Edits to a minibinder against a bacterial ACT domain-containing protein

The target is a bacterial ACT domain-containing protein.

Target sequence: MWNPPKYLVVETAVLPEVFSKVIYAKELLENGETHNISHAAKLAGISRSAIYKYRDSVFPYAREMSGKVVSIYVLLRDKPGVLSGLIAELYRNGVNILTINQNIPVDGLAAVSVSISLDATSTSDMELVNALKKLDGVVEARRLAGH

Starting binder sequence: MTEEDYLIEIIKALENLRAKYGPMEWEINLPNKEPMSLRIYRDGELIFDFRVFDDDRETALKMMLEALREFMEEAQ

Predicted structure:
């Protein structure tokens, strides 16, 4: 006998609009645009009862389990242990590594581009970049624009 | 060994290769549900090109590490 999972991850485009509207209403309350549930429901175009029905059961996926892919540029001193230390730090922060491109070193410095998925971590891209800047042998670390 | 363990060993092997034989460039691609690859360039020339697909990422990375180590043995 099949036991369904307690939770599903589903693309919002295939769900009834009420679920996205509940998320919007919750955001209005959370960011202070309104402190009144009736006003939030009106702004979101749903009933108060819909908010109560779903608010504790429907959550945005994007912040903690998103499929967001981020590219990070790092400039590393070209010595053993530096790149492997960077990779270890990425895994310590729970990211999935998708690509590692290391350019030919120039004047003892290697430019490395890393693409990562933040699906499995609550660490933000900016927190991650700041952690990488603190590693031994990392001269520069920054998020690449356009991703 | 985990995915992390295999990738760290691959990186260490690449660092050692560069330290021994001079400047190199490499590309590592680890996509989900698509072939993984490792390419190594020296003086603009592709000297190692390995591609592998396995549903289990640890298995694919293990095969990549084994291929890289075999290449390094031949380069001696």
């Amino acid at each position: 006998m099949w036991n369904p999972p307690k939770y599903l991850v589903v693309e919002t485009a295939v769900l009834p609009e009420v679920f996205s509207k509940v998320i919007y209403a919750k955001e209005l309350l959370e960011n202070g645009e309104t402190h009144n549930i009736s006003h939030a429901a009106k702004l979101a175009g749903i009933s108060r009862s819909a908010i109560y029905k779903y608010r504790d059961s429907v959550f945005p996926y994007a912040r903690e389990m998103s499929g967001k892919v981020v590219s990070i540029y790092v400039l590393l001193r070209d010595k053993p242990g530096v790149l492997s230390g960077l990779i270890a730090e990425l895994y310590r922060n729970g990211v999935n590594i998708l690509t590692i491109n290391q350019n030919i070193p120039v004047d003892g410095l290697a430019a490395v581009s890393v693409s990562i998925s933040l699906d499995a971590t609550s660490t933000s891209d900016m927190e991650l970049v700041n952690a990488l800047k603190k590693l031994d042998g990392v001269v520069e670390a920054r998020r690449l624009a356009g991703h | 060994m985990t995915e992390e363990d295999y990738l760290i060993e691959i990186i260490k092997a690449l660092e050692n290769l560069r330290a021994k034989y001079g400047p190199m460039e490499w590309e590592i691609n680890l996509p989900n549900k698509e072939p993984m690859s490792l390419r190594i360039y020296r003086d603009g020339e592709l000297i190692f090109d390995f591609r592998v697909f396995d549903d289990d990422r640890e298995t694919a990375l293990k095969m990549m590490l084994e291929a890289l180590r075999e290449f390094m043995e031949e380069a001696q």

All structures and binding outcomes here are computed predictions, and none has been measured by experiment.

The first variant makes the edits E4H and L7M in the binder's first helix, where E4 rests against target Y91 and L7 against target I87, Y91 and I100. Relative to the starting design, it probably binds about the same. Both new residues touch only Y91, but binder I11 now reaches target I87 and binder L30 reaches target I97, which may compensate. The starting sequence remains the working design.

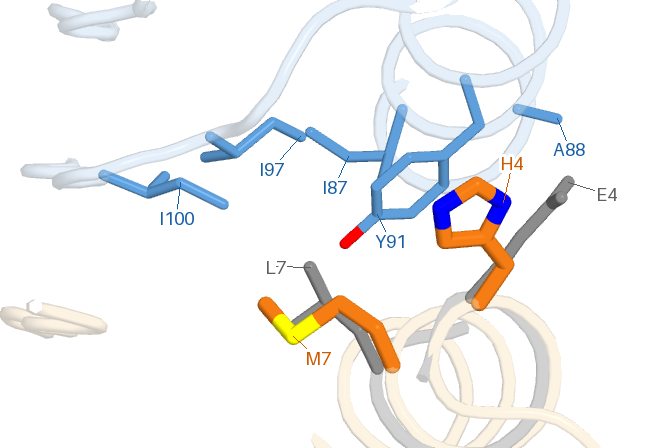
E4H and L7M near target I87, A88, Y91, I97 and I100, with old side chains gray, new ones orange and target residues blue. Only one of the repeated predictions is pictured each time, with dashes for its possible hydrogen bonds; a bond that most other predictions lack is treated as absent in the text.

The next variant combines L7Q with W26F. In the binder's first strand, W26 lies against target L83 and Q102 and pairs with the Q102 backbone. The prediction is essentially no change from the working design, and the pair is set aside. F26 preserves the tryptophan's contacts, while the polar Q7 hydrogen-bonds to target Y91 and gives up the nonpolar I87 and I100.

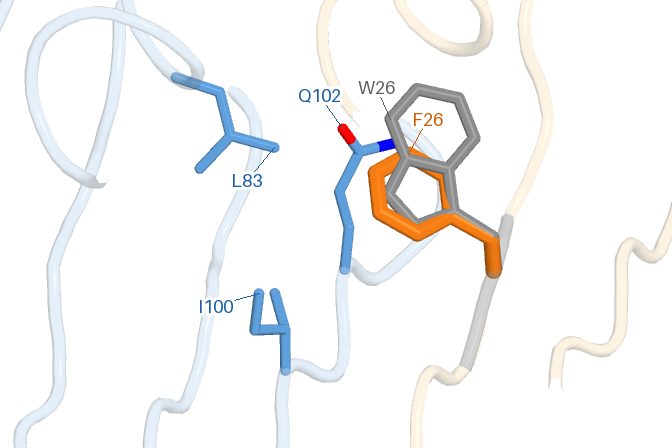
W26F beside target L83, I100 and Q102.

W26F is then made alone, replacing the same large ring beside target L83 and Q102. With this edit adopted, the target is expected to be held more tightly, and it enters the working design. F26 keeps the same partners, binder P23 meets target P105, and binder R18 loses its hydrogen bond to target Q102. The smaller, wholly nonpolar ring may fit better, although the contacts do not establish why. The comparison also suggests that L7Q cancels this benefit in the preceding variant.

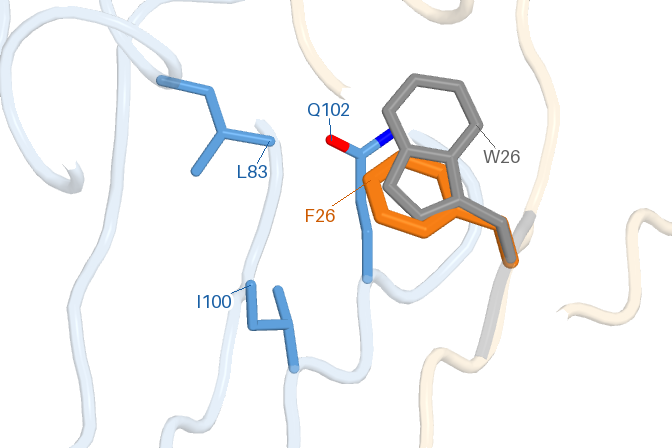
W26F with target L83, I100 and Q102.

G22P alters a binder loop residue that has no lasting contact with the target. Grafting it onto the working design leaves the predicted grip about the same, so glycine stays. The proline does not engage the target either. Binder E15 adds contacts with target G81, V82 and L83, while binder P23 leaves target P105.

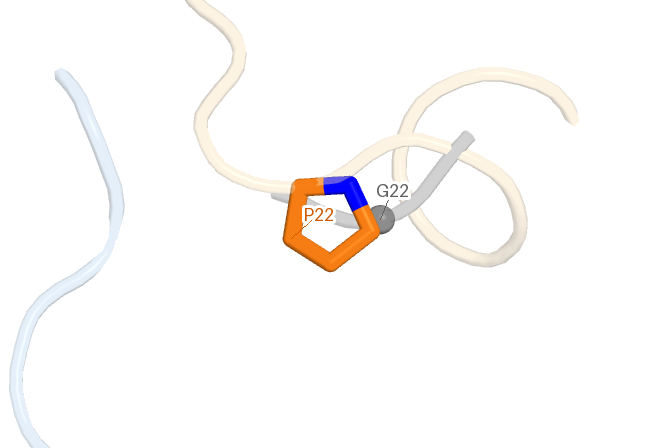
G22P, with no target residue near enough to be drawn.

P23G and E25S change the binder's loop and first strand, where P23 touches target P105 and E25 touches target N103. Once they are introduced, the modelled interaction strengthens, and both are carried forward. G23 only grazes target I104, S25 contacts both N103 and I104, and binder E15 adds contacts with target G81, V82 and L83. Those E15 contacts also appear with G22P, without benefit. A more flexible loop and a smaller side chain may let the strand settle better, but neither edit can be credited alone.

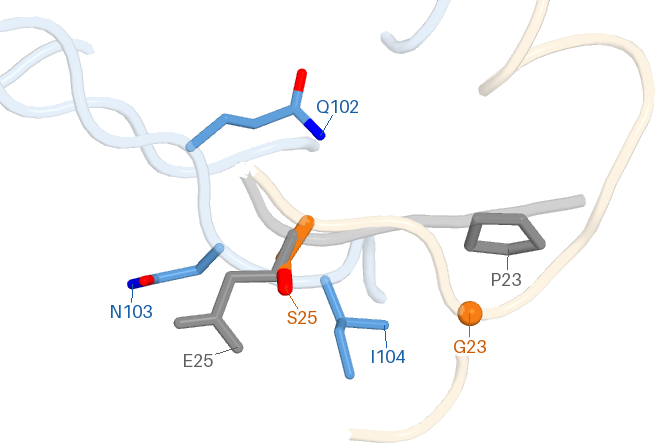
P23G and E25S near target Q102, N103 and I104, with the old binder laid onto the new pose.

S37A removes a hydroxyl from the binder's second strand, at a position outside the interface. Relative to the working design, it probably binds the same and is not retained. The alanine likewise stays clear of the target.

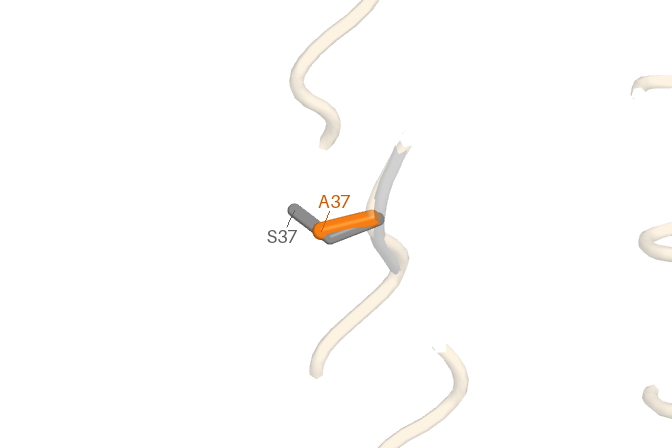
S37A, with no target residue close enough to show.

P35E places an acidic residue in a binder loop, where the proline has no regular target partner. The computed result is no real change from the working design, which keeps P35. The glutamate finds no partner either, which probably explains its lack of effect.

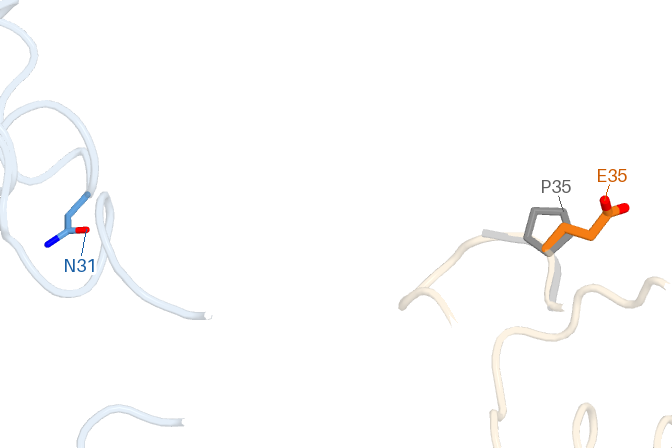
P35E with target N31.

F26L and E27M alter neighbors in the binder's first strand, where F26 contacts target L83 and Q102, and E27 contacts target N101. Should they be adopted, the target is predicted to be held more weakly, so both are dropped. L26 keeps its contact and backbone pairing with Q102 but loses L83, M27 only brushes target I100 and N101, and binder L7 loses I100. Poorer packing along the strand is a plausible cause, though the two edits' shares cannot be separated.

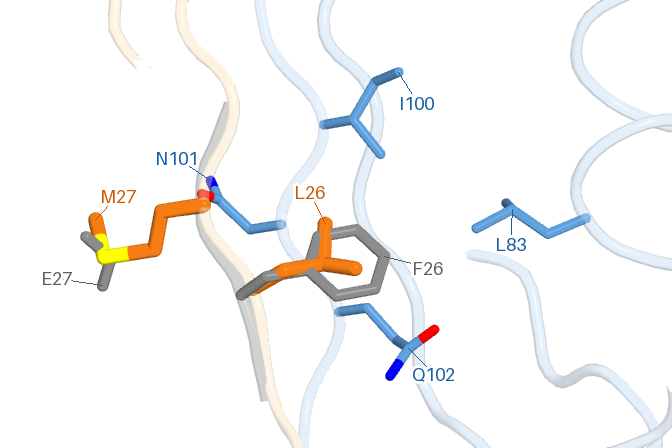
F26L and E27M beside target L83, I100, N101 and Q102.

The next variant pairs E4R with K33R. Binder E4 lies against target Y91, while binder K33 sits in a loop outside the interface. Adding both to the working design leaves its expected grip essentially unchanged, and neither is kept. R4 still meets Y91, R33 stays unengaged, and binder I8 loses target I87. Glutamate, histidine and arginine all reach Y91 from position 4, suggesting that charge matters little there.

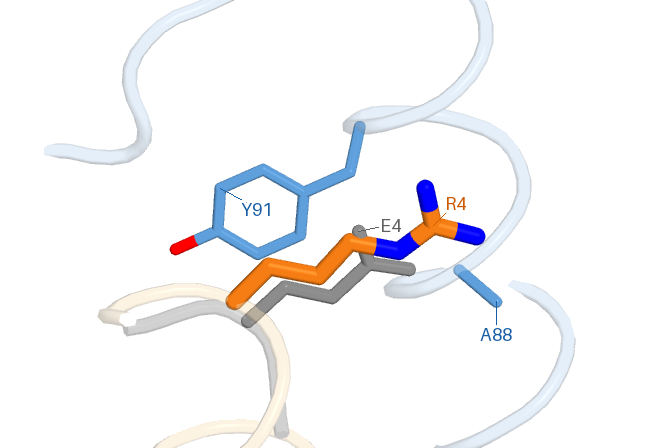
E4R near target A88 and Y91.

I28V shortens a residue of the binder's first strand that both touches target I100 and pairs with its backbone. Once it is introduced, the predicted interaction persists much as before, and I28 stays. V28 keeps both kinds of contact, and binder I11 now reaches I100 too. Valine is also branched and suited to strands, which probably makes it an adequate substitute.

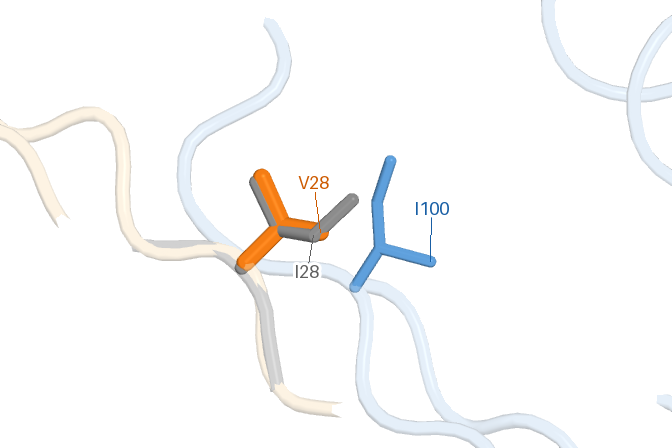
I28V beside target I100.

R51Y changes a residue in the binder's third strand that makes no sustained contact with the target. Compared with the working design, it probably binds equally well and is not carried forward. The aromatic ring adds nothing to the interface.

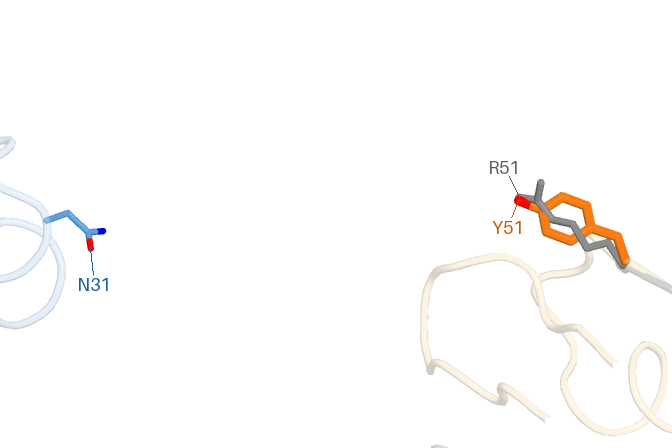
R51Y with target N31.

I11L and A19V both lie in the binder's first helix, where I11 sits against target L83 and S84 and A19 grazes target P80. The prediction is a regression from the working design, and the pair is discarded. L11 keeps its partners and adds target I87 and I100, V19 has no lasting contact, and binder E15 no longer rests against target S84. The altered shapes may shift the helix, but the contacts do not clearly explain the loss or assign it to either edit.

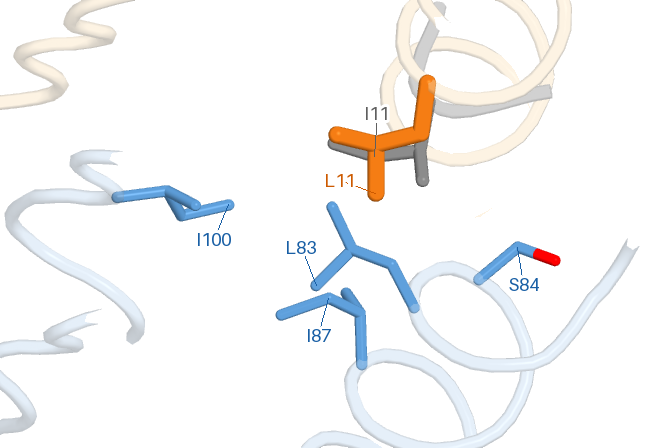
I11L among target L83, S84, I87 and I100.

N16V replaces a polar residue of the same helix that lightly touches target P80. If it is adopted, the target is expected to be held about equally tightly, so N16 remains. V16 makes no stable contact, and binder E15 again stops resting against target S84. That change alone is therefore unlikely to explain the preceding regression.

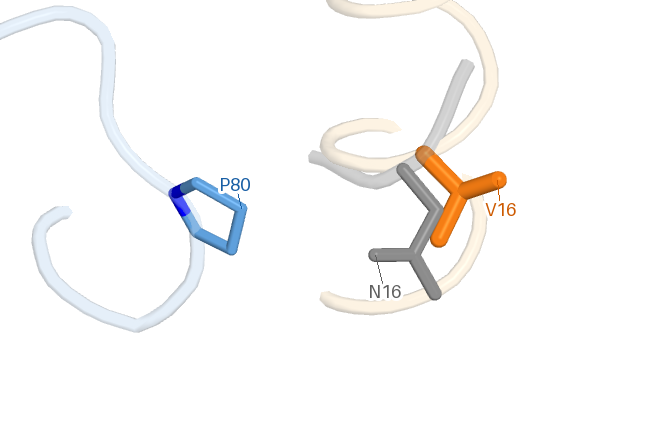
N16V near target P80.

R51A and D56S remove charges from the binder's third strand and a loop, at positions that do not engage the target. Grafting them onto the working design leaves the modelled grip about as it is, and neither is kept. Both new residues remain outside the interface, consistent with the earlier tolerance at position 51.

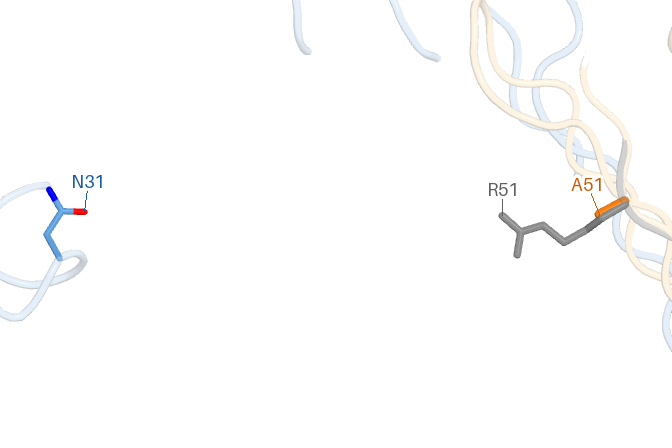
R51A with target N31.

The next variant makes I8V and M24V. Binder I8, in the first helix, contacts target I87 and A88, while the backbone of binder M24, in the first strand, hydrogen-bonds to target Q102. With both introduced, the computed interaction is largely unaltered, and the working design stands. V8 only skims target S84, I87 and A88, a loss perhaps balanced by binder E3 meeting target Y91. V24 keeps the hydrogen bond, as is reasonable for one made by the backbone.

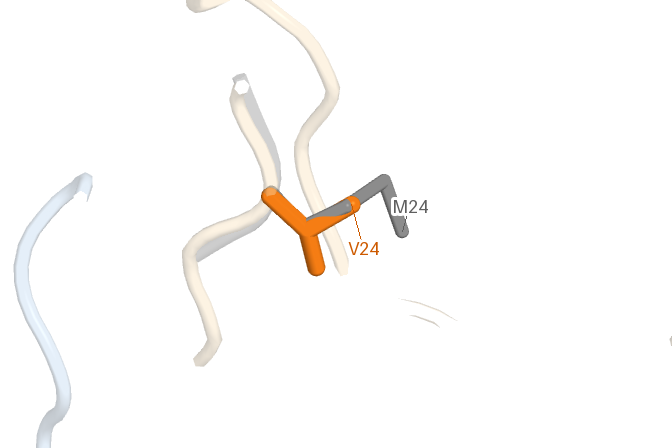
M24V, with no target residue within drawing range.

L7R and E15W change the binder's first helix. L7 contacts target I87, Y91 and I100. E15 lies against target P80, G81, L83 and S84, and hydrogen-bonds to the backbone from G81 through S84 and to the S84 side chain. Relative to the working design, this variant is predicted to bind far worse and is rejected.

R7 hydrogen-bonds to target Y91 and N96 but leaves both isoleucines. W15 touches target L76, L83 and A110 and bonds to the K79 backbone, while the glutamate's hydrogen bonds disappear. Binder R18 also loses its packing with target D78 and its hydrogen bond to target Q102. A carboxylate suits the exposed backbone NH groups at the start of a helix, such as the one beginning at target V82, and tryptophan cannot cap them in this way. Losing that cap is a likely cause, although L7R may contribute.

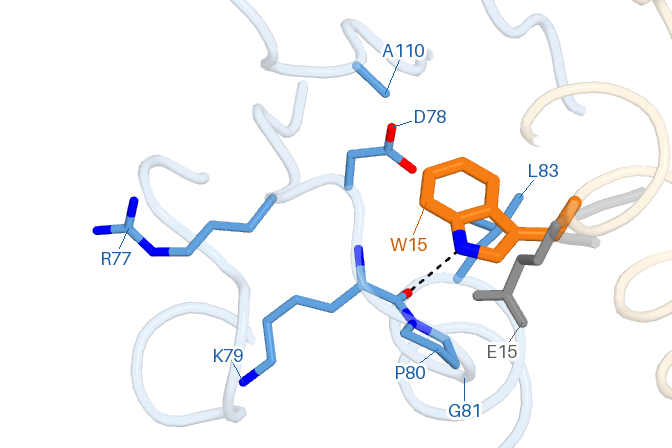
E15W near target R77, D78, K79, P80, G81, L83 and A110.

N29D and P35R follow. Binder N29, in the first strand, has only glancing contact with target L98 and T99, and the loop residue P35 is unengaged. The predicted result is no appreciable change from the working design, and neither edit is retained. D29 makes the same faint contacts and R35 finds no partner, so the new charges probably have little to act on.

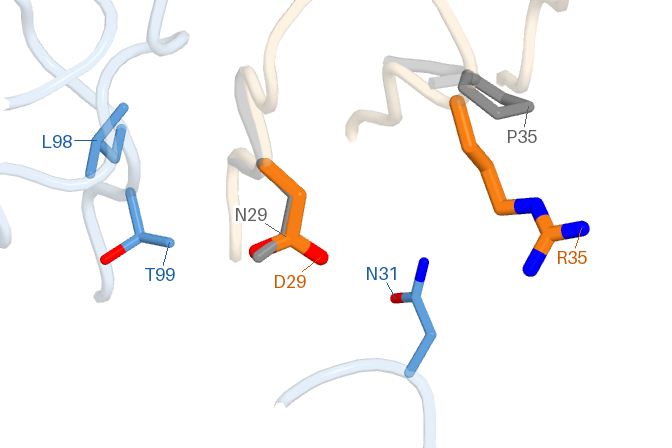
N29D and P35R with target N31, L98 and T99.

R18V is combined with F26Y. Binder R18, in the first helix, forms a salt bridge with target D78, hydrogen-bonds to target Q102 and touches target P105, while binder F26 contacts target L83 and Q102. Should both be adopted, the target is predicted to be held about as tightly, and the working design is unchanged. V18 retains only P105. Y26 loses L83 but keeps the backbone pairing and adds a hydrogen bond to Q102, while binder M24 loses its own. The tyrosine's new bond may compensate, or the lost contacts may contribute little.

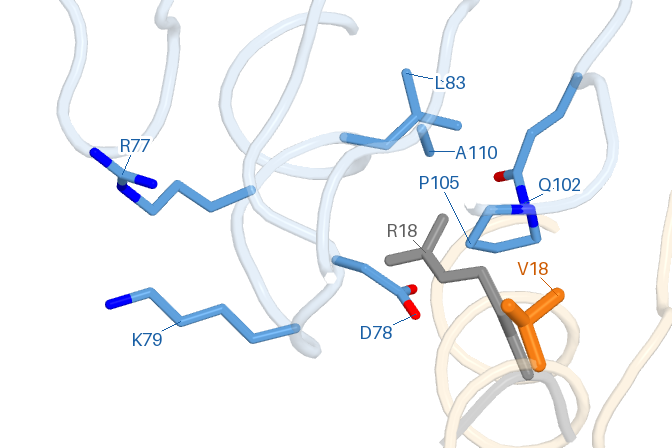
R18V near target R77, D78, K79, L83, Q102, P105 and A110.

The best design overall carries P23G, E25S and W26F. It is predicted to bind far better than the starting design, and its interface is modelled with confidence.

Final binder sequence: MTEEDYLIEIIKALENLRAKYGGMSFEINLPNKEPMSLRIYRDGELIFDFRVFDDDRETALKMMLEALREFMEEAQ

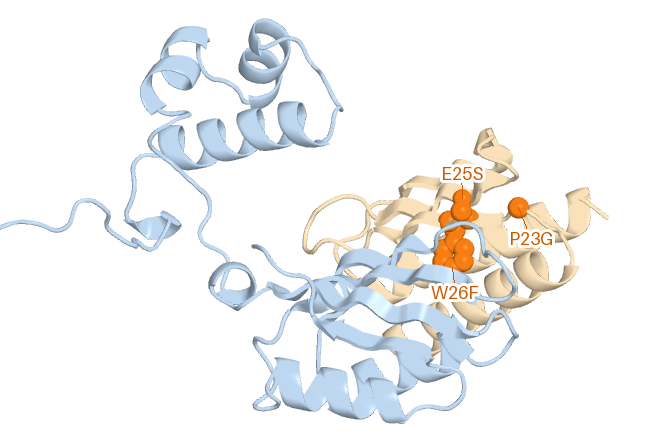
The whole final complex, with the target pale blue, the binder pale orange and side chains that differ from the start as orange spheres.

The predictions favor a binder that lays a helix along target P80 to Y91 and pairs a strand and its adjoining loop with the backbone of target L98, I100 and Q102. On the binder's helix, they favor glutamate at 15 to cap target G81 to S84, with nonpolar L7, I8 and I11 covering target L83, I87, A88, Y91 and I100. Binder R18 offers a salt bridge to target D78, though it is dispensable alongside F26Y. Around the binder's strand, they favor phenylalanine over tryptophan at 26, the small pair G23 and S25 near target N103 and I104, and isoleucine or valine at 28 against target I100.

The combinations to avoid on predicted binding are L7R with E15W above all, then F26L with E27M and I11L with A19V. Glutamine at binder position 7 also appears costly. Binder position 4 tolerates either charge, and the edits tried outside the interface, at 22, 33, 35, 37, 51 and 56, bring no predicted gain.